User: What chemical problem does this site on a bacterial HigA family antidote protein pose? Here are the sequences.

Target: MIPKERRPTHPGEILLEEFLKPMGMSQVELARKMKVPIQRINTLINGKRDMTAETAVLLSAVLKTSPEFWMNLQVANDL

Starting binder, an 81-residue minibinder: MKEKFEKLLKLLEKSFEVAKKDLGERRAFKIMAYIILDKLSKYLPEEKVEKLYDLIKKAMEEFPEKISFKEVIEEVKKILQ

The two are predicted to dock like this:
Amino acid sequence: MIPKERRPTHPGEILLEEFLKPMGMSQVELARKMKVPIQRINTLINGKRDMTAETAVLLSAVLKTSPEFWMNLQVANDL
Amino acid sequence: MKEKFEKLLKLLEKSFEVAKKDLGERRAFKIMAYIILDKLSKYLPEEKVEKLYDLIKKAMEEFPEKISFKEVIEEVKKILQ
């Protein structure tokens, strides 16, 4: 599916659009599964904080990805 | 062609292999294609943006049976020239 509008490729946008929305998982549910405050998830999704190694590990445990996946997205965002 | 585009494309080739293992090749391709469009379209003249969009649209239909991600990267490099 090709995006209809151009969007920032911040890792939080990918998390929201390609993971949470298709899975029907809310930000609150994700935060609960990761055992982090909801504000960490909200600020990541809104592009107000960068993906860190710690967050990548926590996300990967919930979403069944590797932390490297998320860190690669962050590097691409910084380029 | 800017050095940062070269770095981005090399990163995306490596990132595709990681994403493929995690998500399968179709979802991995979709995410990589989105990044290519988003990052490059901001810096290209309109005629090259149109070529890039057409390439990615066709590749979404042809991947993986008729085109590989590496071949898509090579076609993107031609547009950037």
């Amino acid at each position: 599916m090709i995006p209809k509008e151009r969007r920032p490729t911040h890792p939080g946008e990918i998390l929201l659009e390609e993971f949470l929305k298709p899975m029907g998982m809310s930000q609150v549910e994700l935060a609960r599964k990761m055992k982090v405050p909801i504000q960490r998830i909200n600020t990541l999704i809104n592009g107000k904080r960068d993906m860190t190694a710690e967050t990548a590990v926590l996300l990967s445990a919930v979403l069944k990805t590797s932390p490297e996946f998320w860190m690669n997205l962050q590097v691409a965002n910084d380029l | 062609m800017k050095e940062k585009f070269e770095k981005l494309l090399k990163l995306l080739e490596k990132s595709f292999e990681v994403a493929k293992k995690d998500l399968g090749e179709r979802r991995a391709f979709k995410i990589m294609a989105y990044i290519i469009l988003d990052k490059l379209s901001k810096y290209l003249p309109e005629e090259k943006v149109e070529k890039l969009y057409d390439l990615i649209k066709k590749a979404m239909e042809e991947f993986p049976e008729k085109i590989s991600f590496k071949e898509v990267i090579e076609e993107v490099k031609k547009i950037l020239q």

Expert: The site mixes greasy side chains with charged groups and exposed loop backbone, so a binder has to cover the former while finding partners for the latter. The starting binder's first helix lies along the target from Thr65 to Leu79, with Phe69 in between, while its second helix reaches Glu18 and the loop from Arg6 to Thr9. All structures and binding effects here are computed, not measured.

User: Each step mutates the binder and is compared with the incumbent, the best design so far. What's the verdict on Lys7→Glu/Leu23→Asn?

Expert: Strongly unfavorable: predicted binding is much weaker. In the first helix, Lys7 only grazes the target's Leu79, while Leu23 rests against its Phe19 and Phe69. The variant has no reliable pose. A polar amide probably suits that aromatic patch poorly, though the mutations aren't separated.

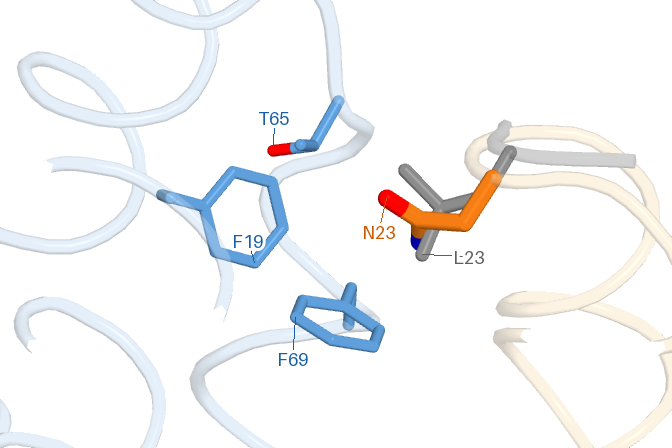
Leu23→Asn beside the target's Phe19, Thr65 and Phe69, with the old side chain gray, the new one orange and target residues blue. Each close-up shows one of several predicted models, with close polar atoms joined by dashes; the text counts only contacts that most of the models share.

User: Does Tyr53→Ile disrupt association with the target?

Expert: No, predicted association is essentially unaffected. Tyr53, in the third helix, touches the target's Ile2, and isoleucine makes no lasting contact. That peripheral touch seems dispensable, but without a gain the incumbent stays.

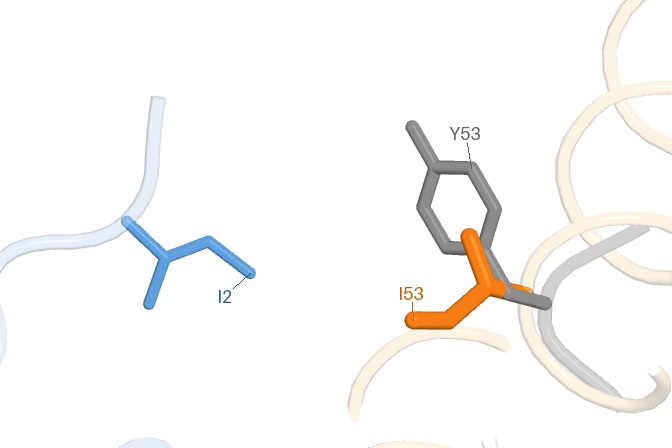
Tyr53→Ile with the target's Ile2.

User: Does Asp22→Val lose or gain affinity?

Expert: It loses a great deal of predicted affinity. Asp22, late in the first helix, hydrogen-bonds to the backbone and side chain of the target's Ser66. Valine touches the target's Phe19 and Thr65 but cannot make those bonds. The binder's Ile31 also leaves Phe69, so Asp22 may help seat the wider interface.

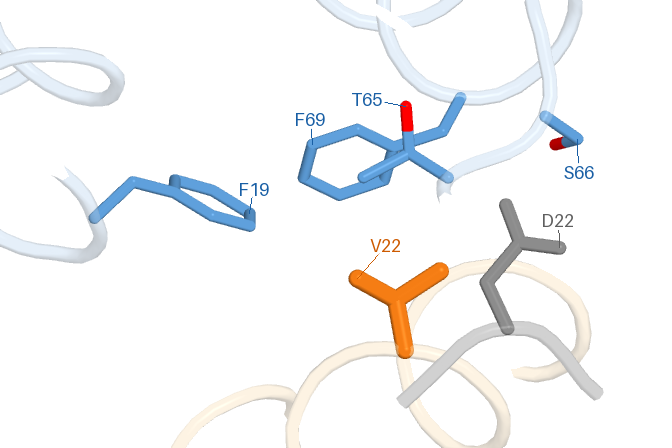
Asp22→Val with the target's Phe19, Thr65, Ser66 and Phe69.

User: Imagine a binder differing from the incumbent only by Leu23→Trp. How does its affinity compare?

Expert: It is predicted to be far lower. Leucine's fit against the target's Phe19 and Phe69 gives way to an uncertain pose. Tryptophan is hydrophobic but much bulkier, which suggests that shape matters here as well as greasiness.

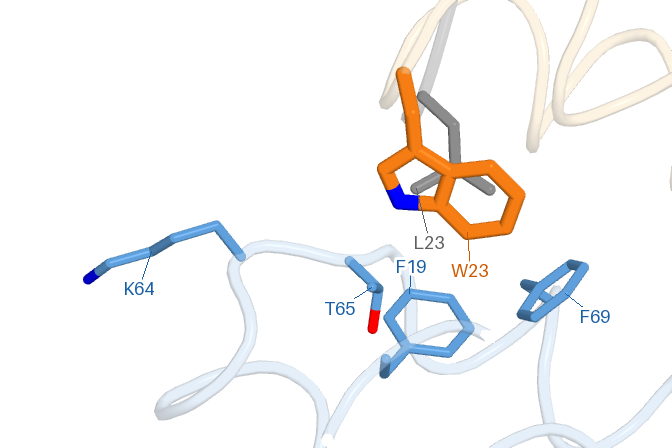
Leu23→Trp with the target's Phe19, Lys64, Thr65 and Phe69.

User: What's the verdict on Ile31→Leu/Lys42→Tyr?

Expert: Unfavorable: predicted binding is weaker. Both sit in the second helix. Leu31 keeps isoleucine's contacts with the target's Ile14 and Phe69 but misses Glu18, and the binder's Lys30 loses its salt bridge to that glutamate. Position 42 has no steady contact either way, so the altered branching at 31 is the likelier cause.

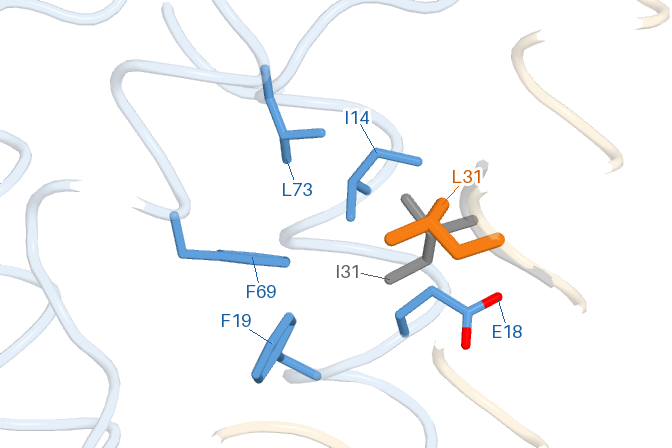
Ile31→Leu with the target's Ile14, Glu18, Phe19, Phe69 and Leu73.

User: Does Lys30→Ala disrupt association?

Expert: Yes, predicted association is severely disrupted. Lys30 lies against the target's Glu18 and pairs with its charge. Alanine offers neither reach nor charge, and no dependable pose emerges. Either loss could matter.

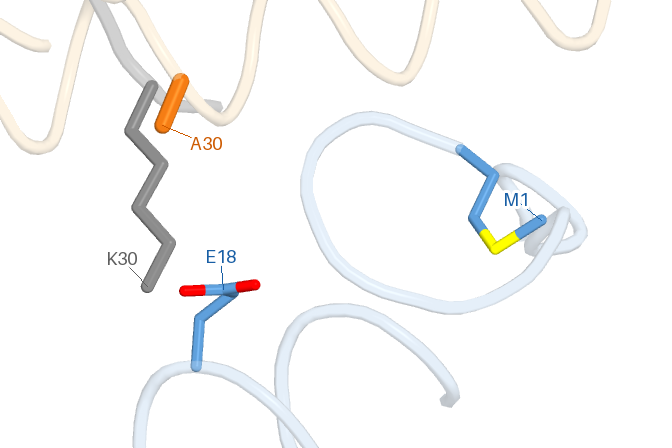
Lys30→Ala with the target's Met1 and Glu18.

User: Does Asp22→Ser/Leu37→Gln lose or gain affinity?

Expert: It loses heavily in the prediction. Ser22 merely brushes the target's Lys64 and Thr65, giving up the bonds to Ser66, perhaps because it is too short. Position 37, in the second helix, trades a faint touch on the target's Ile2 for one on Arg7. As with valine at 22, the binder's Ile31 comes off Phe69.

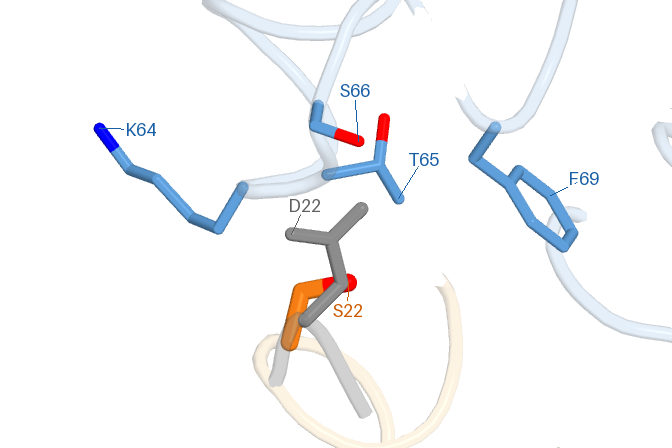
Asp22→Ser with the target's Lys64, Thr65, Ser66 and Phe69.

User: Suppose the only difference is Leu11→His. How does affinity compare?

Expert: Predicted affinity is higher, and this becomes the incumbent. Leu11, in the first helix, contacts the target's Val75 and Ala76. Histidine keeps those, extends to Asn72 and Leu79, and hydrogen-bonds to the Asn72 backbone. A ring that both covers surface and offers a polar nitrogen seems to suit this mixed patch.

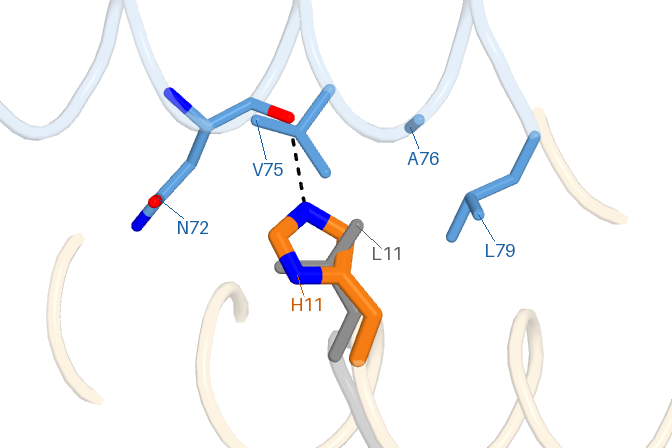
Leu11→His with the target's Asn72, Val75, Ala76 and Leu79.

User: What's the verdict on Ser15→Val/Asp38→Asn?

Expert: Strongly unfavorable: much weaker binding is expected. Val15, in the first helix, touches the target's Asn72 as serine does. Asp38, in the second, hydrogen-bonds to the backbone and side chain of the target's Thr9, whereas asparagine only rests against Arg7 and Thr9. The loop may prefer a carboxylate acceptor, though valine could share the blame.

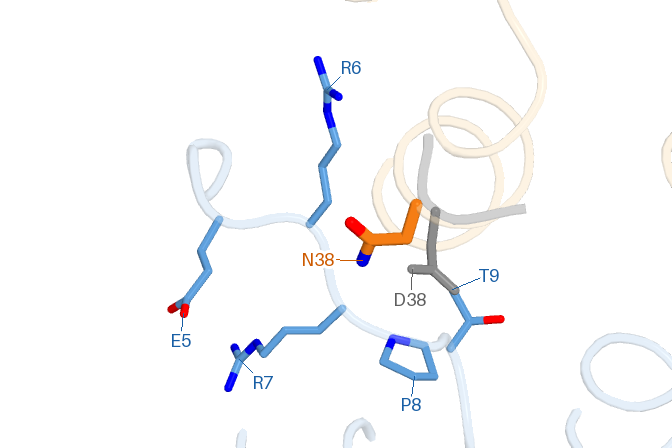
Asp38→Asn with the target's loop from Glu5 to Thr9.

User: Does Val18→Ala/Leu23→Gln disrupt association?

Expert: Yes, severely, according to the prediction. Val18, in the first helix, covers the target's Glu68 and Phe69, and Leu23 its Phe19 and Phe69. Neither replacement holds a contact. The binder shifts, bringing its Ala28 and Met32 onto Phe69 and costing His11 its hydrogen bond. Stripping hydrophobic surface around Phe69 probably unseats it.

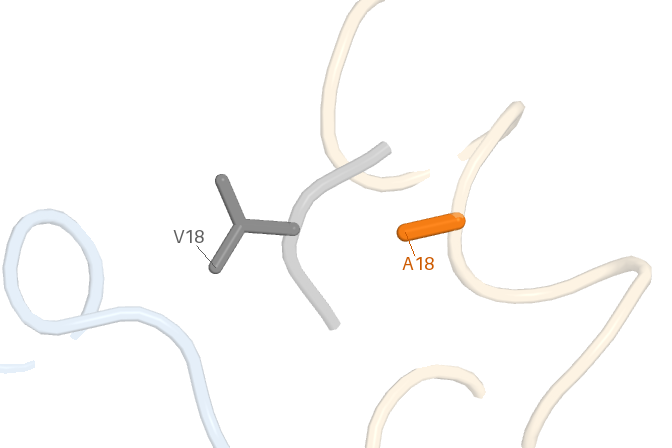
Val18→Ala, with the old binder laid onto the new pose and no target residue near enough to draw.

User: Does Leu8→Arg lose or gain affinity?

Expert: Neither gain nor loss is predicted, so the incumbent stays. Leu8, early in the first helix, touches the target's Ala76 and Leu79. Arginine gives up Ala76 but hydrogen-bonds to the Leu79 backbone, apparently an even trade.

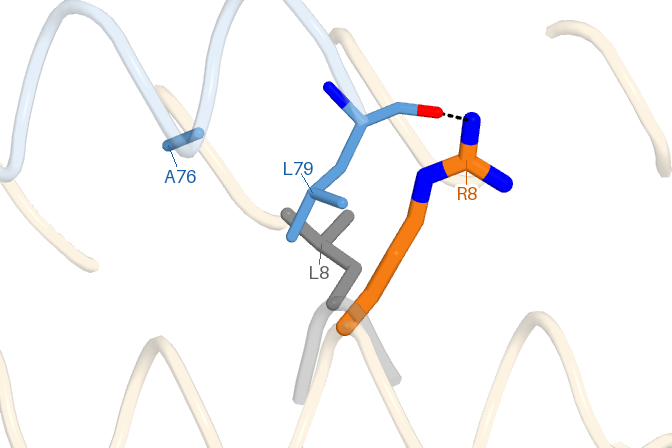
Leu8→Arg with the target's Ala76 and Leu79.

User: Imagine only Glu61→Arg. How does affinity compare?

Expert: Predicted affinity is roughly unchanged, and the mutation isn't kept. Neither residue at this third-helix position steadily contacts the target, which probably explains why reversing the charge does so little.

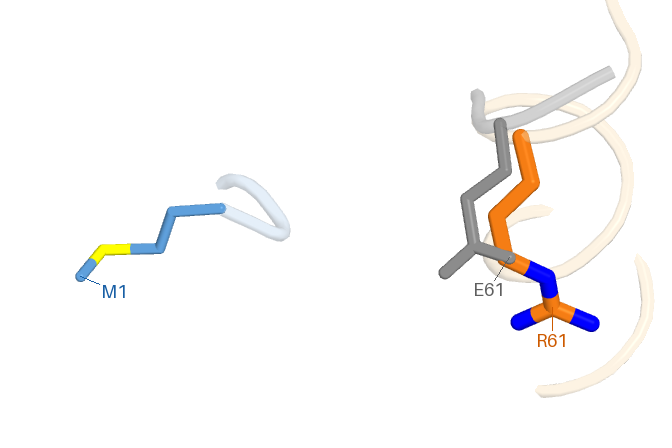
Glu61→Arg with the target's Met1.

User: What's the verdict on Asp22→Glu/Lys39→Arg?

Expert: Strongly unfavorable: predicted binding falls sharply. Glu22 preserves the bonds to the target's Ser66, while position 39, in the second helix, switches from the target's Asn77 backbone to that of Ala76 and Leu79. The binder's Ile31 again loses Phe69. Glutamate's extra length may disturb the spacing even with the bonds intact, but arginine could contribute.

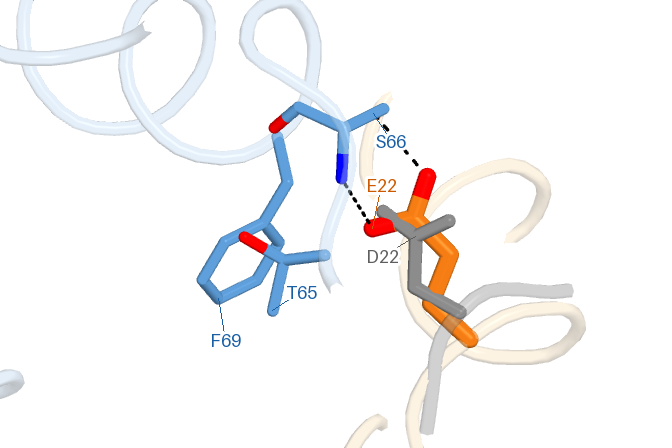
Asp22→Glu with the target's Thr65, Ser66 and Phe69.

User: Does Ile31→Thr disrupt association?

Expert: Yes, predicted association suffers greatly. Of the target's Ile14, Glu18 and Phe69, the smaller, more polar threonine reaches only Ile14. The leucine variant keeps Phe69 and suffers less, suggesting that this position needs enough hydrophobic bulk to meet that ring.

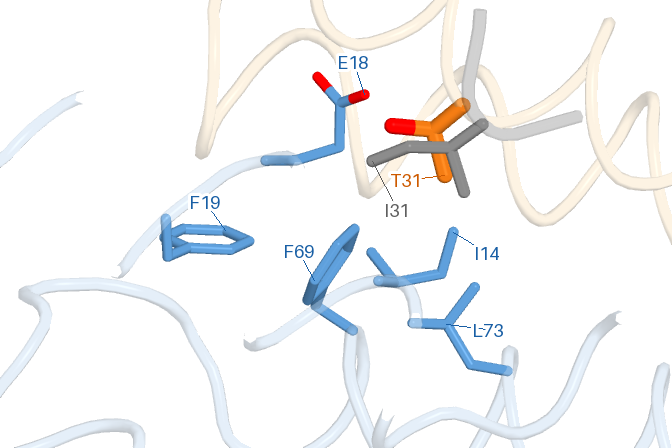
Ile31→Thr with the target's Ile14, Glu18, Phe19, Phe69 and Leu73.

User: Does Ala19→His/Lys57→Arg lose or gain affinity?

Expert: It loses much of its predicted affinity. Ala19, in the first helix, sits against the target's Phe69, while Lys57, in the third, has no steady contact. The variant yields no trustworthy pose. Crowding by histidine is a plausible explanation, though that mutation isn't tested alone.

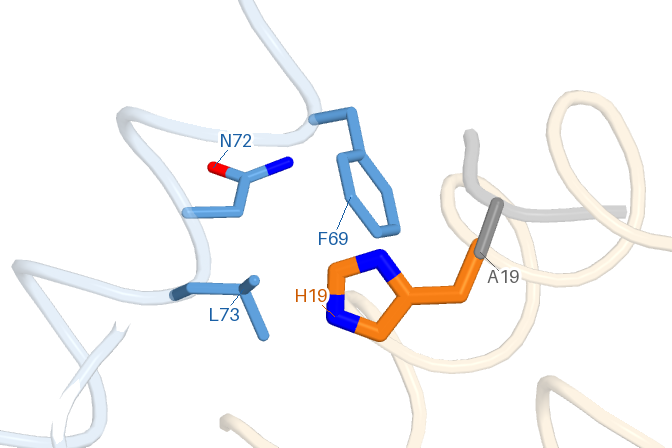
Ala19→His with the target's Phe69, Asn72 and Leu73.

User: Picture the incumbent with Lys30→Glu/Asp38→Ser. How does affinity compare?

Expert: Predicted affinity is lower. Glu30 replaces the salt bridge to the target's Glu18 with a nearby like charge. Ser38 leaves the target's Thr9 and hydrogen-bonds to the Arg7 backbone, perhaps compensating in part. The loss is milder than with Lys30→Ala, so charge alone is unlikely to explain position 30.

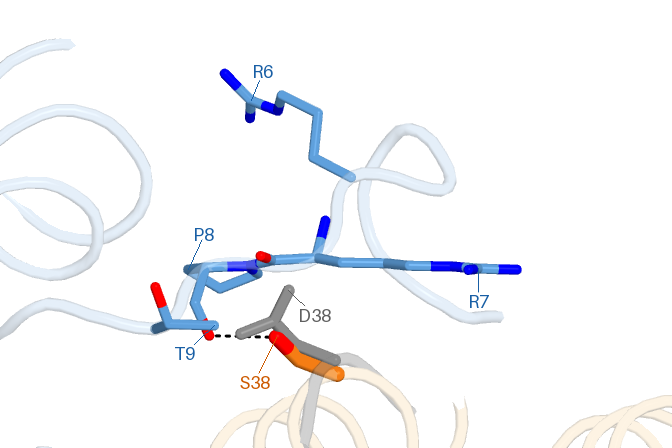
Asp38→Ser with the target's Arg6, Arg7, Pro8 and Thr9.

User: What's the verdict on Lys21→Arg/Tyr34→Asp?

Expert: Favorable: predicted binding is stronger, and both mutations join the incumbent. In the first helix, Lys21 has no steady contact, while arginine hydrogen-bonds to the target's Ser66. In the second, Tyr34 leans on the target's Glu18 in the outgoing incumbent, and aspartate puts a like charge near it. The new bond may outweigh that repulsion, but neither mutation can be credited separately.

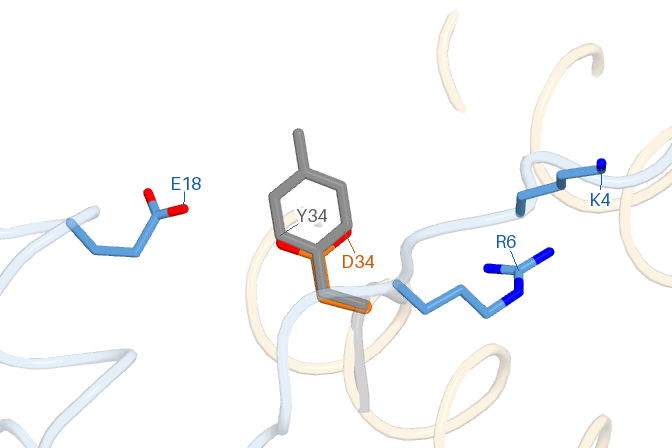
Tyr34→Asp with the target's Lys4, Arg6 and Glu18.

User: Does His11→Leu/Val18→Ile disrupt association?

Expert: Yes, the predicted disruption is large. Leu11 still touches the target's Asn72, Val75 and Ala76 but loses Leu79 and the backbone hydrogen bond. Ile18 contacts the target's Glu68 and Phe69, as valine does. The result fits histidine's earlier advantage, although isoleucine's added bulk may also hurt.

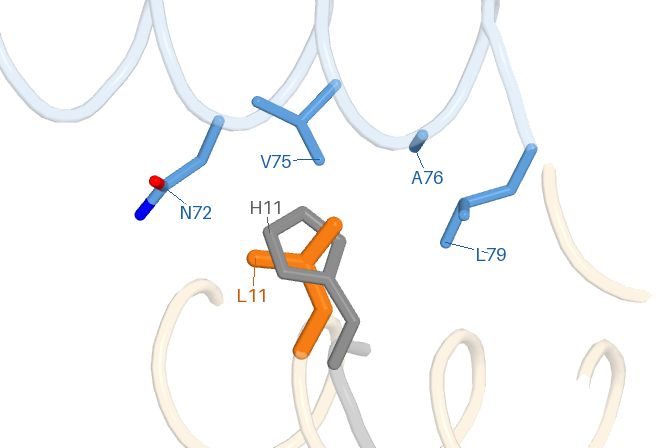
His11→Leu with the target's Asn72, Val75, Ala76 and Leu79.

User: Does Phe5→Asp/Lys7→Arg lose or gain affinity?

Expert: It gains predicted affinity and becomes the incumbent. Both lie early in the first helix. Position 5 has no steady target contact before or after, and Arg7 only skims the target's Leu79, where lysine rests more firmly. The contacts don't explain this gain.

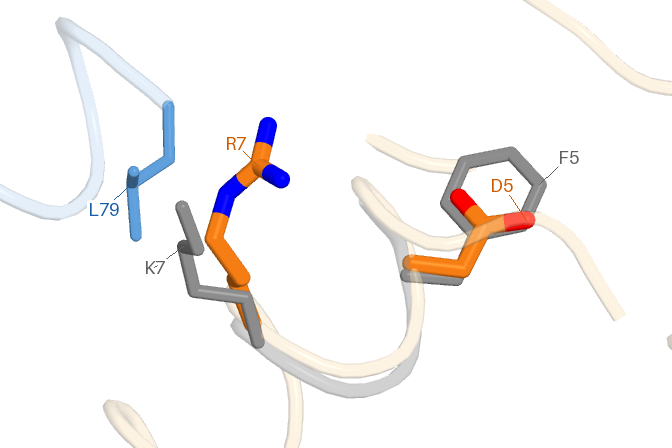
Lys7→Arg and Phe5→Asp with the target's Leu79.

User: Which design is best overall?

Expert: The one carrying Phe5→Asp/Lys7→Arg/Leu11→His/Lys21→Arg/Tyr34→Asp, predicted to bind far better than the start. Its interface is confidently modelled, and here Asp34 also forms a salt bridge with the target's Arg7, which may offset its proximity to Glu18.

Final binder: MKEKDERLLKHLEKSFEVAKRDLGERRAFKIMADIILDKLSKYLPEEKVEKLYDLIKKAMEEFPEKISFKEVIEEVKKILQ

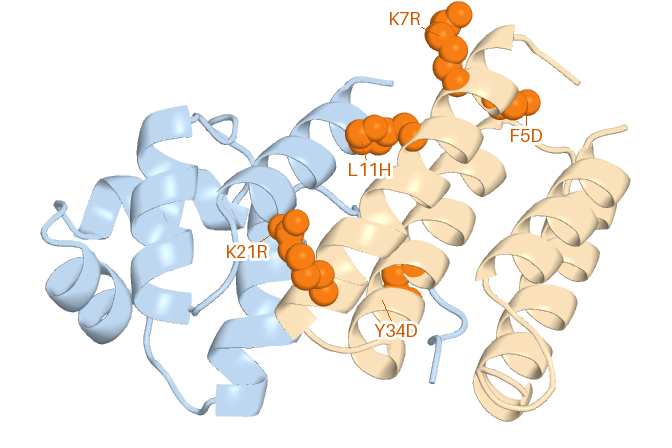
The whole final complex, target pale blue and binder pale orange, with side chains that differ from the start as orange spheres.

User: What does this target want from a binder?

Expert: The predictions favor closely fitted hydrophobic side chains around the target's Phe69: the binder's Val18, a small Ala19, Leu23 and Ile31. Leucine and isoleucine at the latter positions also reach the target's Phe19 and Ile14, respectively.

Around that core, they favor precisely placed polar groups on the binder: Asp22 at the target's Ser66, Asp38 at Thr9, a long, positive Lys30 at Glu18, and His11 at the Asn72 backbone. Arg21 with Asp34, and Asp5 with Arg7, are supported only as pairs. Binder positions 8, 53 and 61 tolerate the substitutions tried.

The predictions argue against crowding the core, shrinking it or making it polar, and against shortening Lys30 to alanine. Even similar residues deserve caution, since variants with glutamate at 22, asparagine at 38 or leucine at 31 all have weaker predicted binding, though each carries another mutation too.